Scientist: A phenylalanine on a loop, beside helices bearing both greasy and charged side chains, marks this site on tubulin-specific chaperone A from the Parcubacteria group.

The target is: MTKRLKYAKLNTDRHTTVLSRFQEEQMEKQTKKMAATQVEIDAKKAEHDEVLLCIDQVAKFKPQSAPSKQKQDEILSQLQNKCGTIGKNFDELRTRLELETLDMLAGADTDFVEETPADALRNAS

The starting 66-residue minibinder is: MSKSDSDSALEALLRAIDRLARLMRRSGRNGGSGSDDADTTESLIESMEELMADFRRDDEEDEEDD

Here is the predicted structure of the unmutated complex.
Amino acid sequence: MTKRLKYAKLNTDRHTTVLSRFQEEQMEKQTKKMAATQVEIDAKKAEHDEVLLCIDQVAKFKPQSAPSKQKQDEILSQLQNKCGTIGKNFDELRTRLELETLDMLAGADTDFVEETPADALRNAS
Amino acid sequence: MSKSDSDSALEALLRAIDRLARLMRRSGRNGGSGSDDADTTESLIESMEELMADFRRDDEEDEEDD
């Protein structure tokens, strides 16, 4: 009886360790996915910053003729539109990261299952 | 009008063009199908290069005699 209880105890501990490792592996996979989405977010932020710098540089230009001033205004307008498009893409990526975060939390809840009563009954015998 | 300010502005505009060109290449690789984005970026680069050329022409006309 003592040896059987010891083995049943060891098997339960191994089961708990396997479940913990599986949960850790699932969290690692989800974390890598979220890290990849974060890299895309950072890239879009960098793109937005680059366009803002372009706007600053174009705005410093001093056109010497009316046609050149009109050309400058058109360029600035198109750069502003590009900032808007990048901003929309940035928002879409942030929404994706939020959904990936919720999916990770939902997976953790699902994978966090307590030990079954069957294991407890087997130990009691 | 100052030569130093004109040179600084042209250098800044060249840097802006280079940044935009790099941006276009990265967006095209990642998106692969954003024709509006790539087309507008290329048009912007061309317009900026034309603005720079016009500025150089006008700047050279008012040089003082030796």
């Amino acid at each position: 009886m003592t040896k059987r209880l010891k083995y049943a105890k060891l098997n339960t501990d191994r089961h708990t360790t396997v479940l913990s490792r599986f949960q850790e592996e699932q969290m690692e996979k989800q974390t890598k996915k979220m890290a990849a989405t974060q890299v895309e977010i950072d890239a879009k932020k960098a793109e937005h910053d680059e366009v803002l710098l372009c706007i600053d540089q174009v705005a410093k230009f001093k056109p010497q003729s009316a046609p050149s001033k009109q050309k400058q205004d058109e360029i600035l307008s198109q750069l502003q539109n590009k900032c808007g498009t990048i901003g929309k893409n940035f928002d879409e990526l942030r929404t994706r990261l939020e959904l990936e975060t919720l999916d990770m939390l939902a997976g953790a809840d699902t994978d966090f299952v307590e030990e079954t009563p069957a294991d407890a009954l087997r130990n009691a015998s | 009008m100052s030569k130093s300010d004109s040179d600084s502005a042209l250098e800044a505009l060249l840097r802006a063009i280079d940044r935009l060109a790099r941006l276009m290449r990265r967006s095209g690789r990642n998106g692969g199908s954003g024709s509006d984005d790539a087309d507008t970026t290329e048009s912007l680069i061309e317009s900026m290069e034309e603005l720079m050329a016009d500025f150089r022409r006008d700047d050279e006309e008012d040089e003082e005699d030796d």

How do they meet?

Colleague: The structures are computer models, and every binding effect is predicted by scoring them, with nothing measured. Both binder helices reach that phenylalanine, the target's F61. Helix 1 also runs along the target's E47, E50, C54 and Q57, while helix 2 covers its K71, I75, L79 and K82. Each mutant is compared with the working design, the best so far.

Scientist: What happens with R19Q/L44A?

Colleague: Computed binding drops sharply, and the model finds no convincing arrangement. The binder's R19, in helix 1, forms a salt bridge with the target's E50, and its L44, in helix 2, nestles against I75, Q78 and L79. The edits remove a charge and a hydrophobic contact together, so either could be responsible.

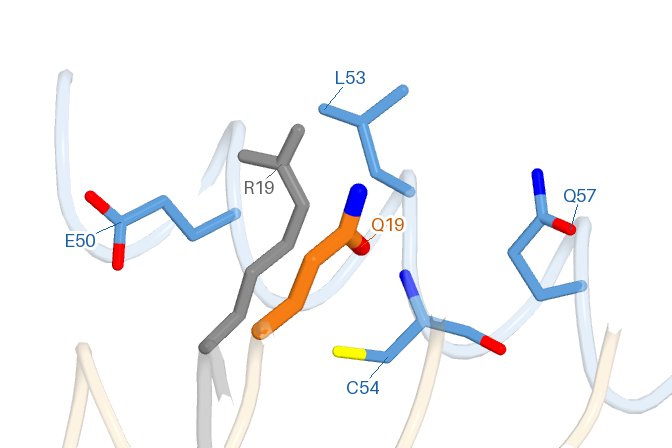
R19Q near the target's E50, L53 and C54, with the old side chain gray, the new one orange and target residues blue. Each close-up shows one of several predicted models, with close polar atoms joined by dashes; the text goes by what most predictions agree on, which may be fewer bonds.

Scientist: And S47E/E50Y, in the binder's helix 2?

Colleague: That mutant ranks worse. E47 keeps serine's contact with the target's I75 and adds a hydrogen bond to Q78. But the binder's E50 pairs with the target's K71, which tyrosine only grazes. The lost charge pair may outweigh the new bond.

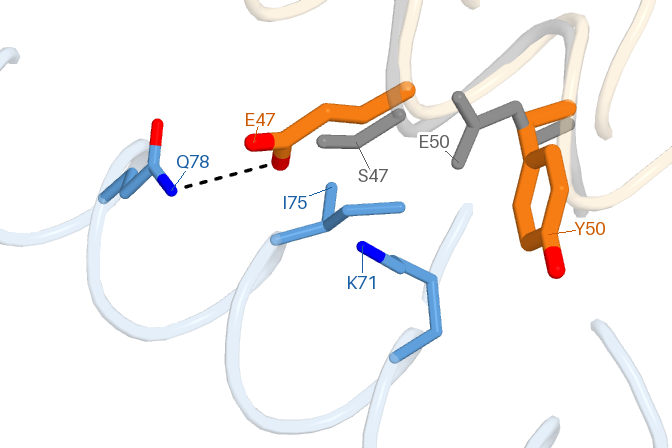
S47E/E50Y beside the target's K71, I75 and Q78.

Scientist: What about A9V, in helix 1?

Colleague: It comes out behind in the prediction. Both alanine and valine touch the target's F61, so the contacts don't explain it. Valine's branched side chain may suit the helix less well.

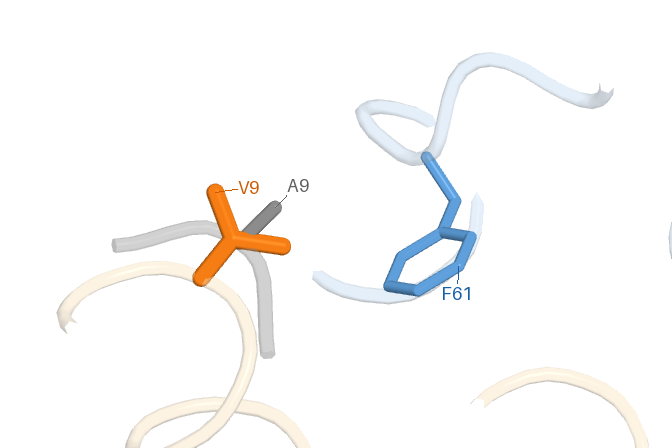
A9V next to the target's F61.

Scientist: How does L44Y fare?

Colleague: It ranks far worse, with no reliable placement on the target. A rigid ring with a hydroxyl probably fits poorly where leucine meets the target's I75 and L79.

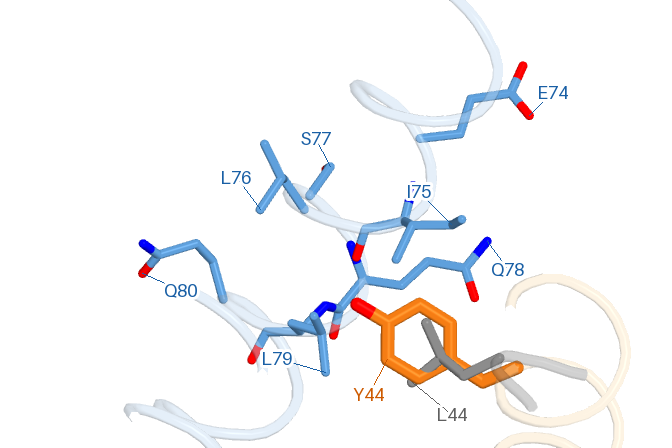
L44Y laid onto the earlier design's pose, near the target's I75, Q78 and L79.

Scientist: And L44Q?

Colleague: A predicted loss, and the binding arrangement is uncertain. Glutamine is near leucine's size, but its polar amide is presumably a poor partner for those hydrophobic neighbors.

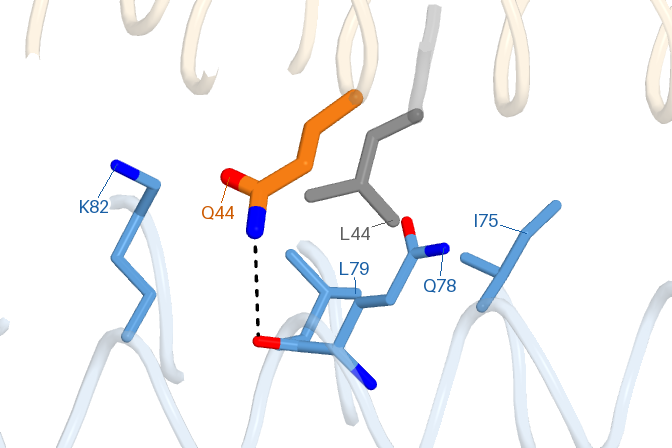
L44Q with the target's I75, Q78, L79 and K82.

Scientist: What does L20Y/D54E do?

Colleague: Computed binding goes down. In helix 1, L20 touches the target's C54 and L79, whereas tyrosine trades L79 for V51. In helix 2, E54 keeps aspartate's salt bridge to K71 and adds a hydrogen bond to S68. Helix 1 gains contacts around the target's E47 but loses one with Q57, so the larger ring may shift it unfavorably.

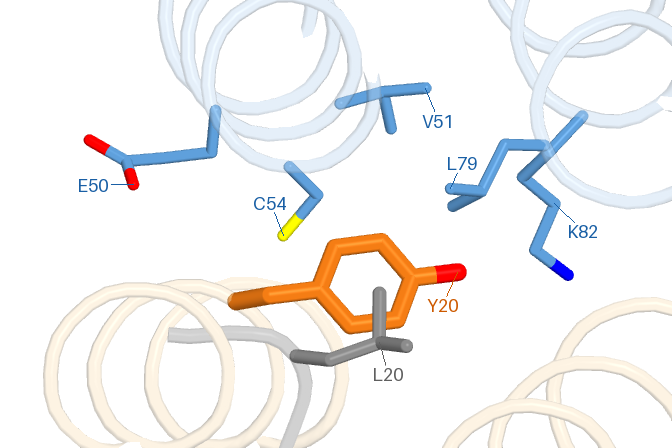
L20Y among the target's V51, C54 and L79.

Scientist: How about L44M?

Colleague: It is less likely to bind, by the model. Methionine still reaches the target's Q78 and L79 but misses I75. That suggests shape matters here as well as hydrophobicity.

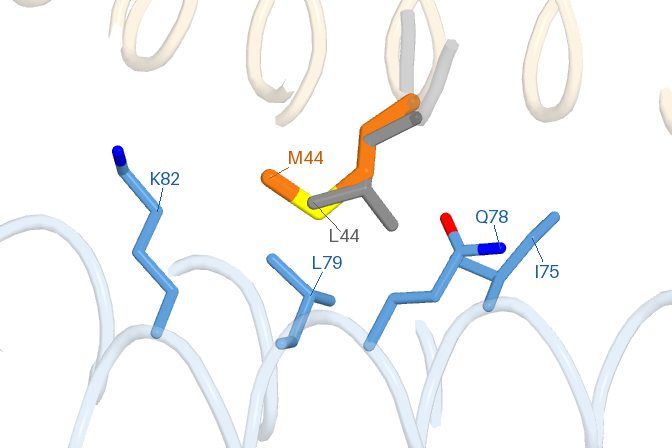
L44M near the target's I75, Q78 and L79.

Scientist: And L51I, in helix 2?

Colleague: The predicted loss is large, and no dependable complex emerges. L51 sits among the target's F61, S68, Q72 and I75. Isoleucine has the same volume but branches closer to the backbone, which may spoil a snug fit.

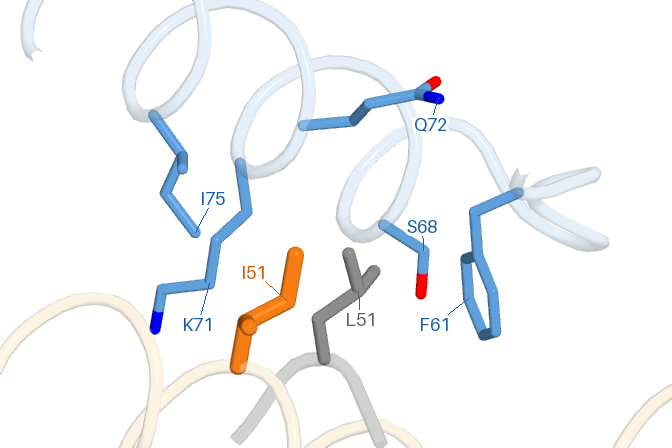
L51I amid the target's F61, S68, Q72 and I75.

Scientist: What comes of L44K?

Colleague: It falls far behind in the prediction, without a trustworthy pose. Lysine would put a charge against the target's hydrophobic I75 and L79, close to the like-charged K82.

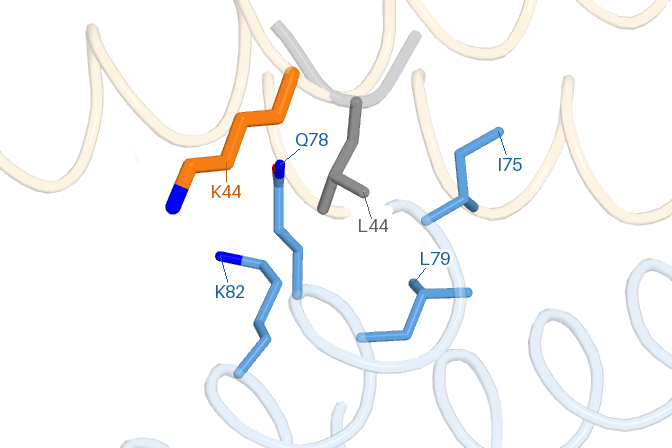
L44K laid onto the earlier design's pose, beside the target's I75, L79 and K82.

Scientist: And L20E/F55L?

Colleague: It ranks worse, and the model cannot place it with confidence. Glutamate brings charge to the spot where L20 meets the target's C54 and L79, while leucine replaces the helix 2 ring that rests on F61. Either could hurt.

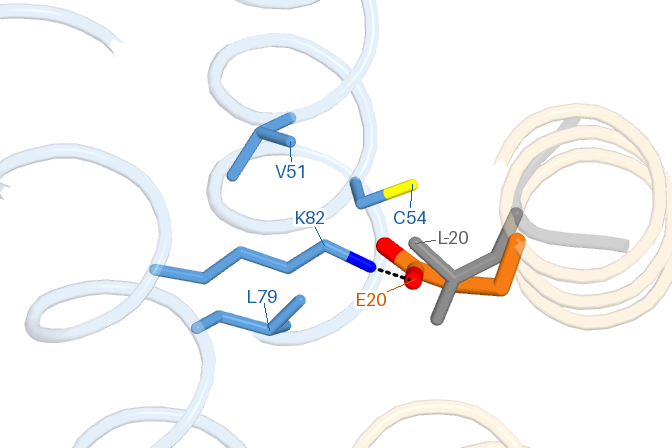
L20E near the target's V51, C54 and L79.

Scientist: What about L13I/E50A?

Colleague: Computed binding falls. In helix 1, isoleucine keeps leucine's contact with the target's F61 and adds V58. Alanine still touches K71, but the salt bridges to it from the binder's positions 50 and 54 both disappear, a plausible cause. The starting sequence remains the working design.

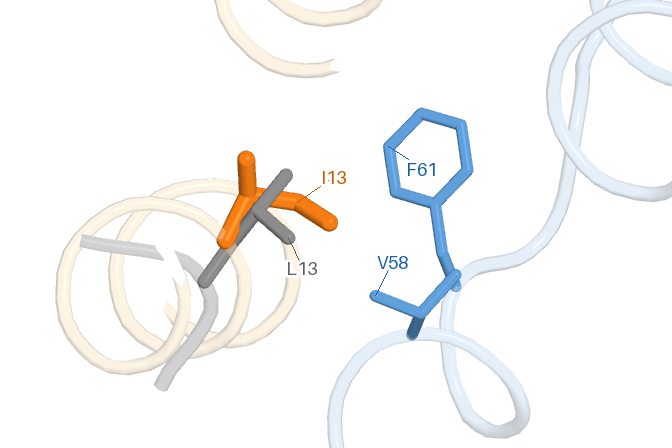
L13I beside the target's V58 and F61.

Scientist: How does A12G/R19H do, both in helix 1?

Colleague: It comes out ahead in the prediction and becomes the working design. Glycine largely gives up alanine's contact with the target's Q57, which the binder's R15 now reaches. H19 stays against L53 and C54 and hydrogen-bonds to the target's E50, while the binder's R22 takes over the salt bridge. This rearrangement may be the benefit, though neither edit can be credited alone.

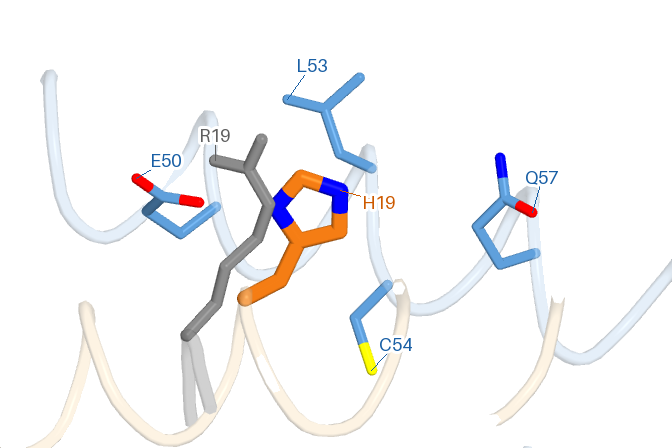
R19H with the target's E50, L53, C54 and Q57.

Scientist: From there, M1Q/H19V?

Colleague: That is a predicted loss. M1, at the binder's tip, only brushes the target's Q64, and glutamine finds no lasting partner. Valine touches the target's E50 and C54 but cannot make histidine's hydrogen bond and loses L53, so position 19 seems the likelier cause.

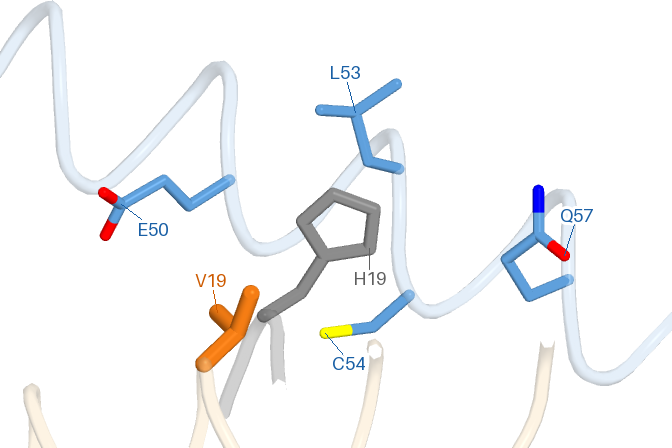
H19V near the target's E50, L53 and C54.

Scientist: And A9D/L23V, in helix 1?

Colleague: The mutant ranks worse. Aspartate still touches the target's F61, but an acid is an unlikely match for a ring. L23 spans the target's E47 and K82, whereas the shorter valine meets E47 and E50. Their effects can't be separated.

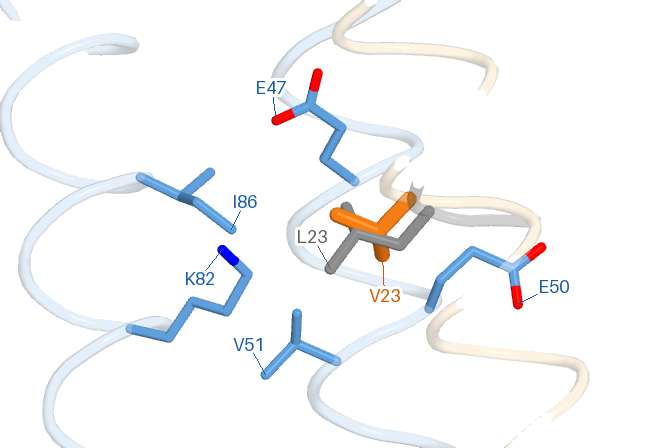
L23V among the target's E47, E50 and K82.

Scientist: What does R26E do, further along that helix?

Colleague: Computed binding goes down. Arginine lies against the target's A46, while glutamate holds no contact, and the binder's R15 and R22 lose some of theirs too. The target's nearby E47 and E50 may repel the added acid.

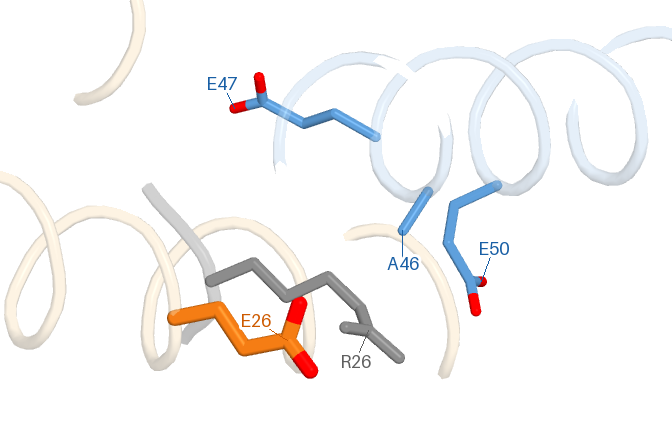
R26E near the target's A46, E47 and E50.

Scientist: And L23G/D37Q?

Colleague: It ranks about level, so the working design stays. Glycine sheds most of leucine's contact with the target's E47 and K82. In helix 2, Q37 keeps aspartate's backbone hydrogen bond with K82 and adds another, and the binder's L20 reaches L79 and K82. Gains and losses may cancel.

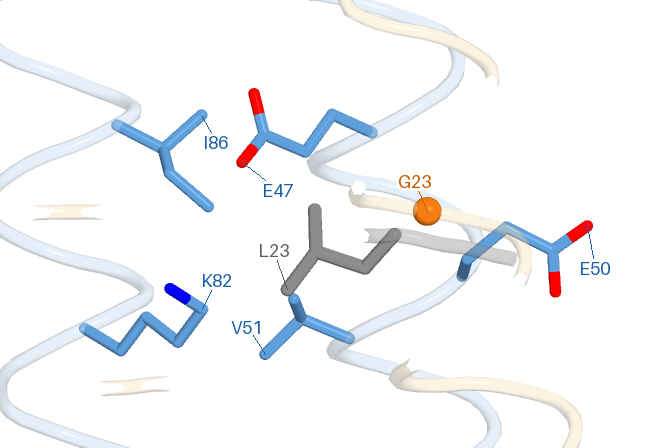
L23G with the target's E47, E50 and K82.

Scientist: How about R15G, in helix 1?

Colleague: By the model, it is less likely to bind. Arginine's contact with the target's Q57 vanishes, and another glycine so near G12 may loosen the helix.

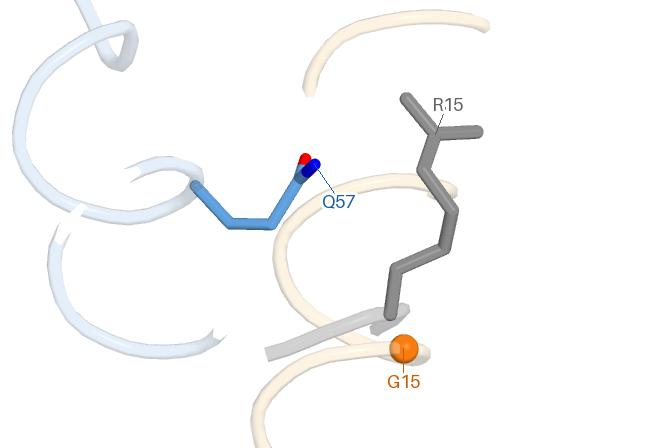
R15G beside the target's Q57.

Scientist: What happens with T41A/F55Y, in helix 2?

Colleague: It ranks far worse, and its placement is unresolved. Alanine cannot make T41's hydrogen bond to the target's K82, and tyrosine adds a hydroxyl where F55 fits against F61 and Q64. Either change could account for it.

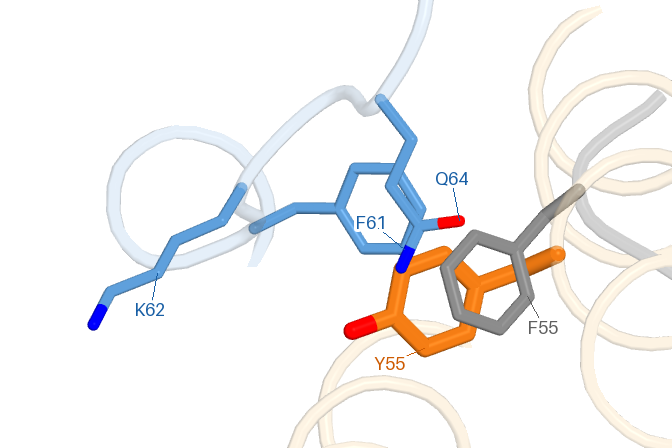
F55Y near the target's F61, K62 and Q64.

Scientist: And S27E, in helix 1?

Colleague: Computed binding goes up, and the edit is kept. Serine scarcely reaches the target's E47, whereas glutamate forms a salt bridge with K82. That pairing probably outweighs the contacts the binder's A16 and M48 lose with C54. Unlike position 26, this position apparently points an acid toward a positive partner.

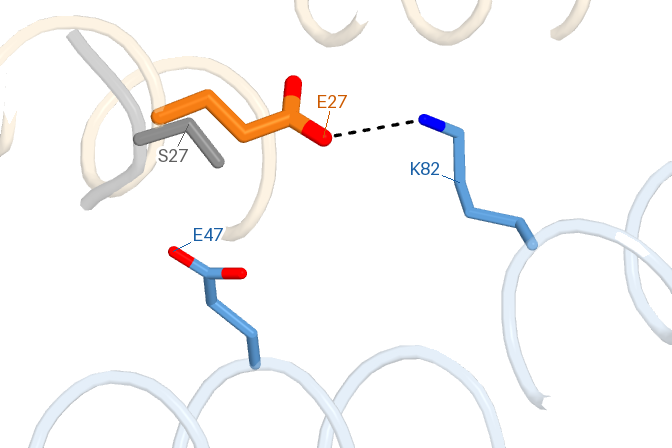
S27E with the target's E47 and K82.

Scientist: Which design is best overall?

Colleague: The one carrying A12G/R19H/S27E, which ranks far better than the start and has a confidently modelled interface.

Its sequence is: MSKSDSDSALEGLLRAIDHLARLMRREGRNGGSGSDDADTTESLIESMEELMADFRRDDEEDEEDD

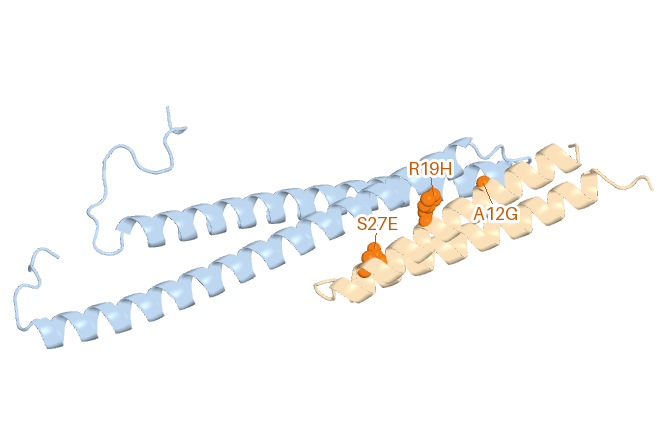
The final complex, with the target pale blue, the binder pale orange and side chains that differ from the start as orange spheres.

Scientist: So what does this target want from a binder?

Colleague: The predictions favor a closely fitted hydrophobic center. That means leucine at binder position 44, against the target's I75 and L79, and at 51, between F61 and I75. A9, L13 and F55 surround the target's F61, and L20 covers C54, though of these only A9 is changed on its own.

Around that center, they favor complementary polar groups. The binder's E27 and T41 meet the target's K82, and its E50 and D54 meet K71. Its H19 and R22 engage the target's E50, R15 reaches Q57, and R26 lies by A46 and E47.

They argue against polar, charged or aromatic replacements at 44, branching near the backbone at 9 or 51, glycine at 15, and an acid at 26. Even swapping one hydrophobic side chain for a similar one can bring a predicted loss.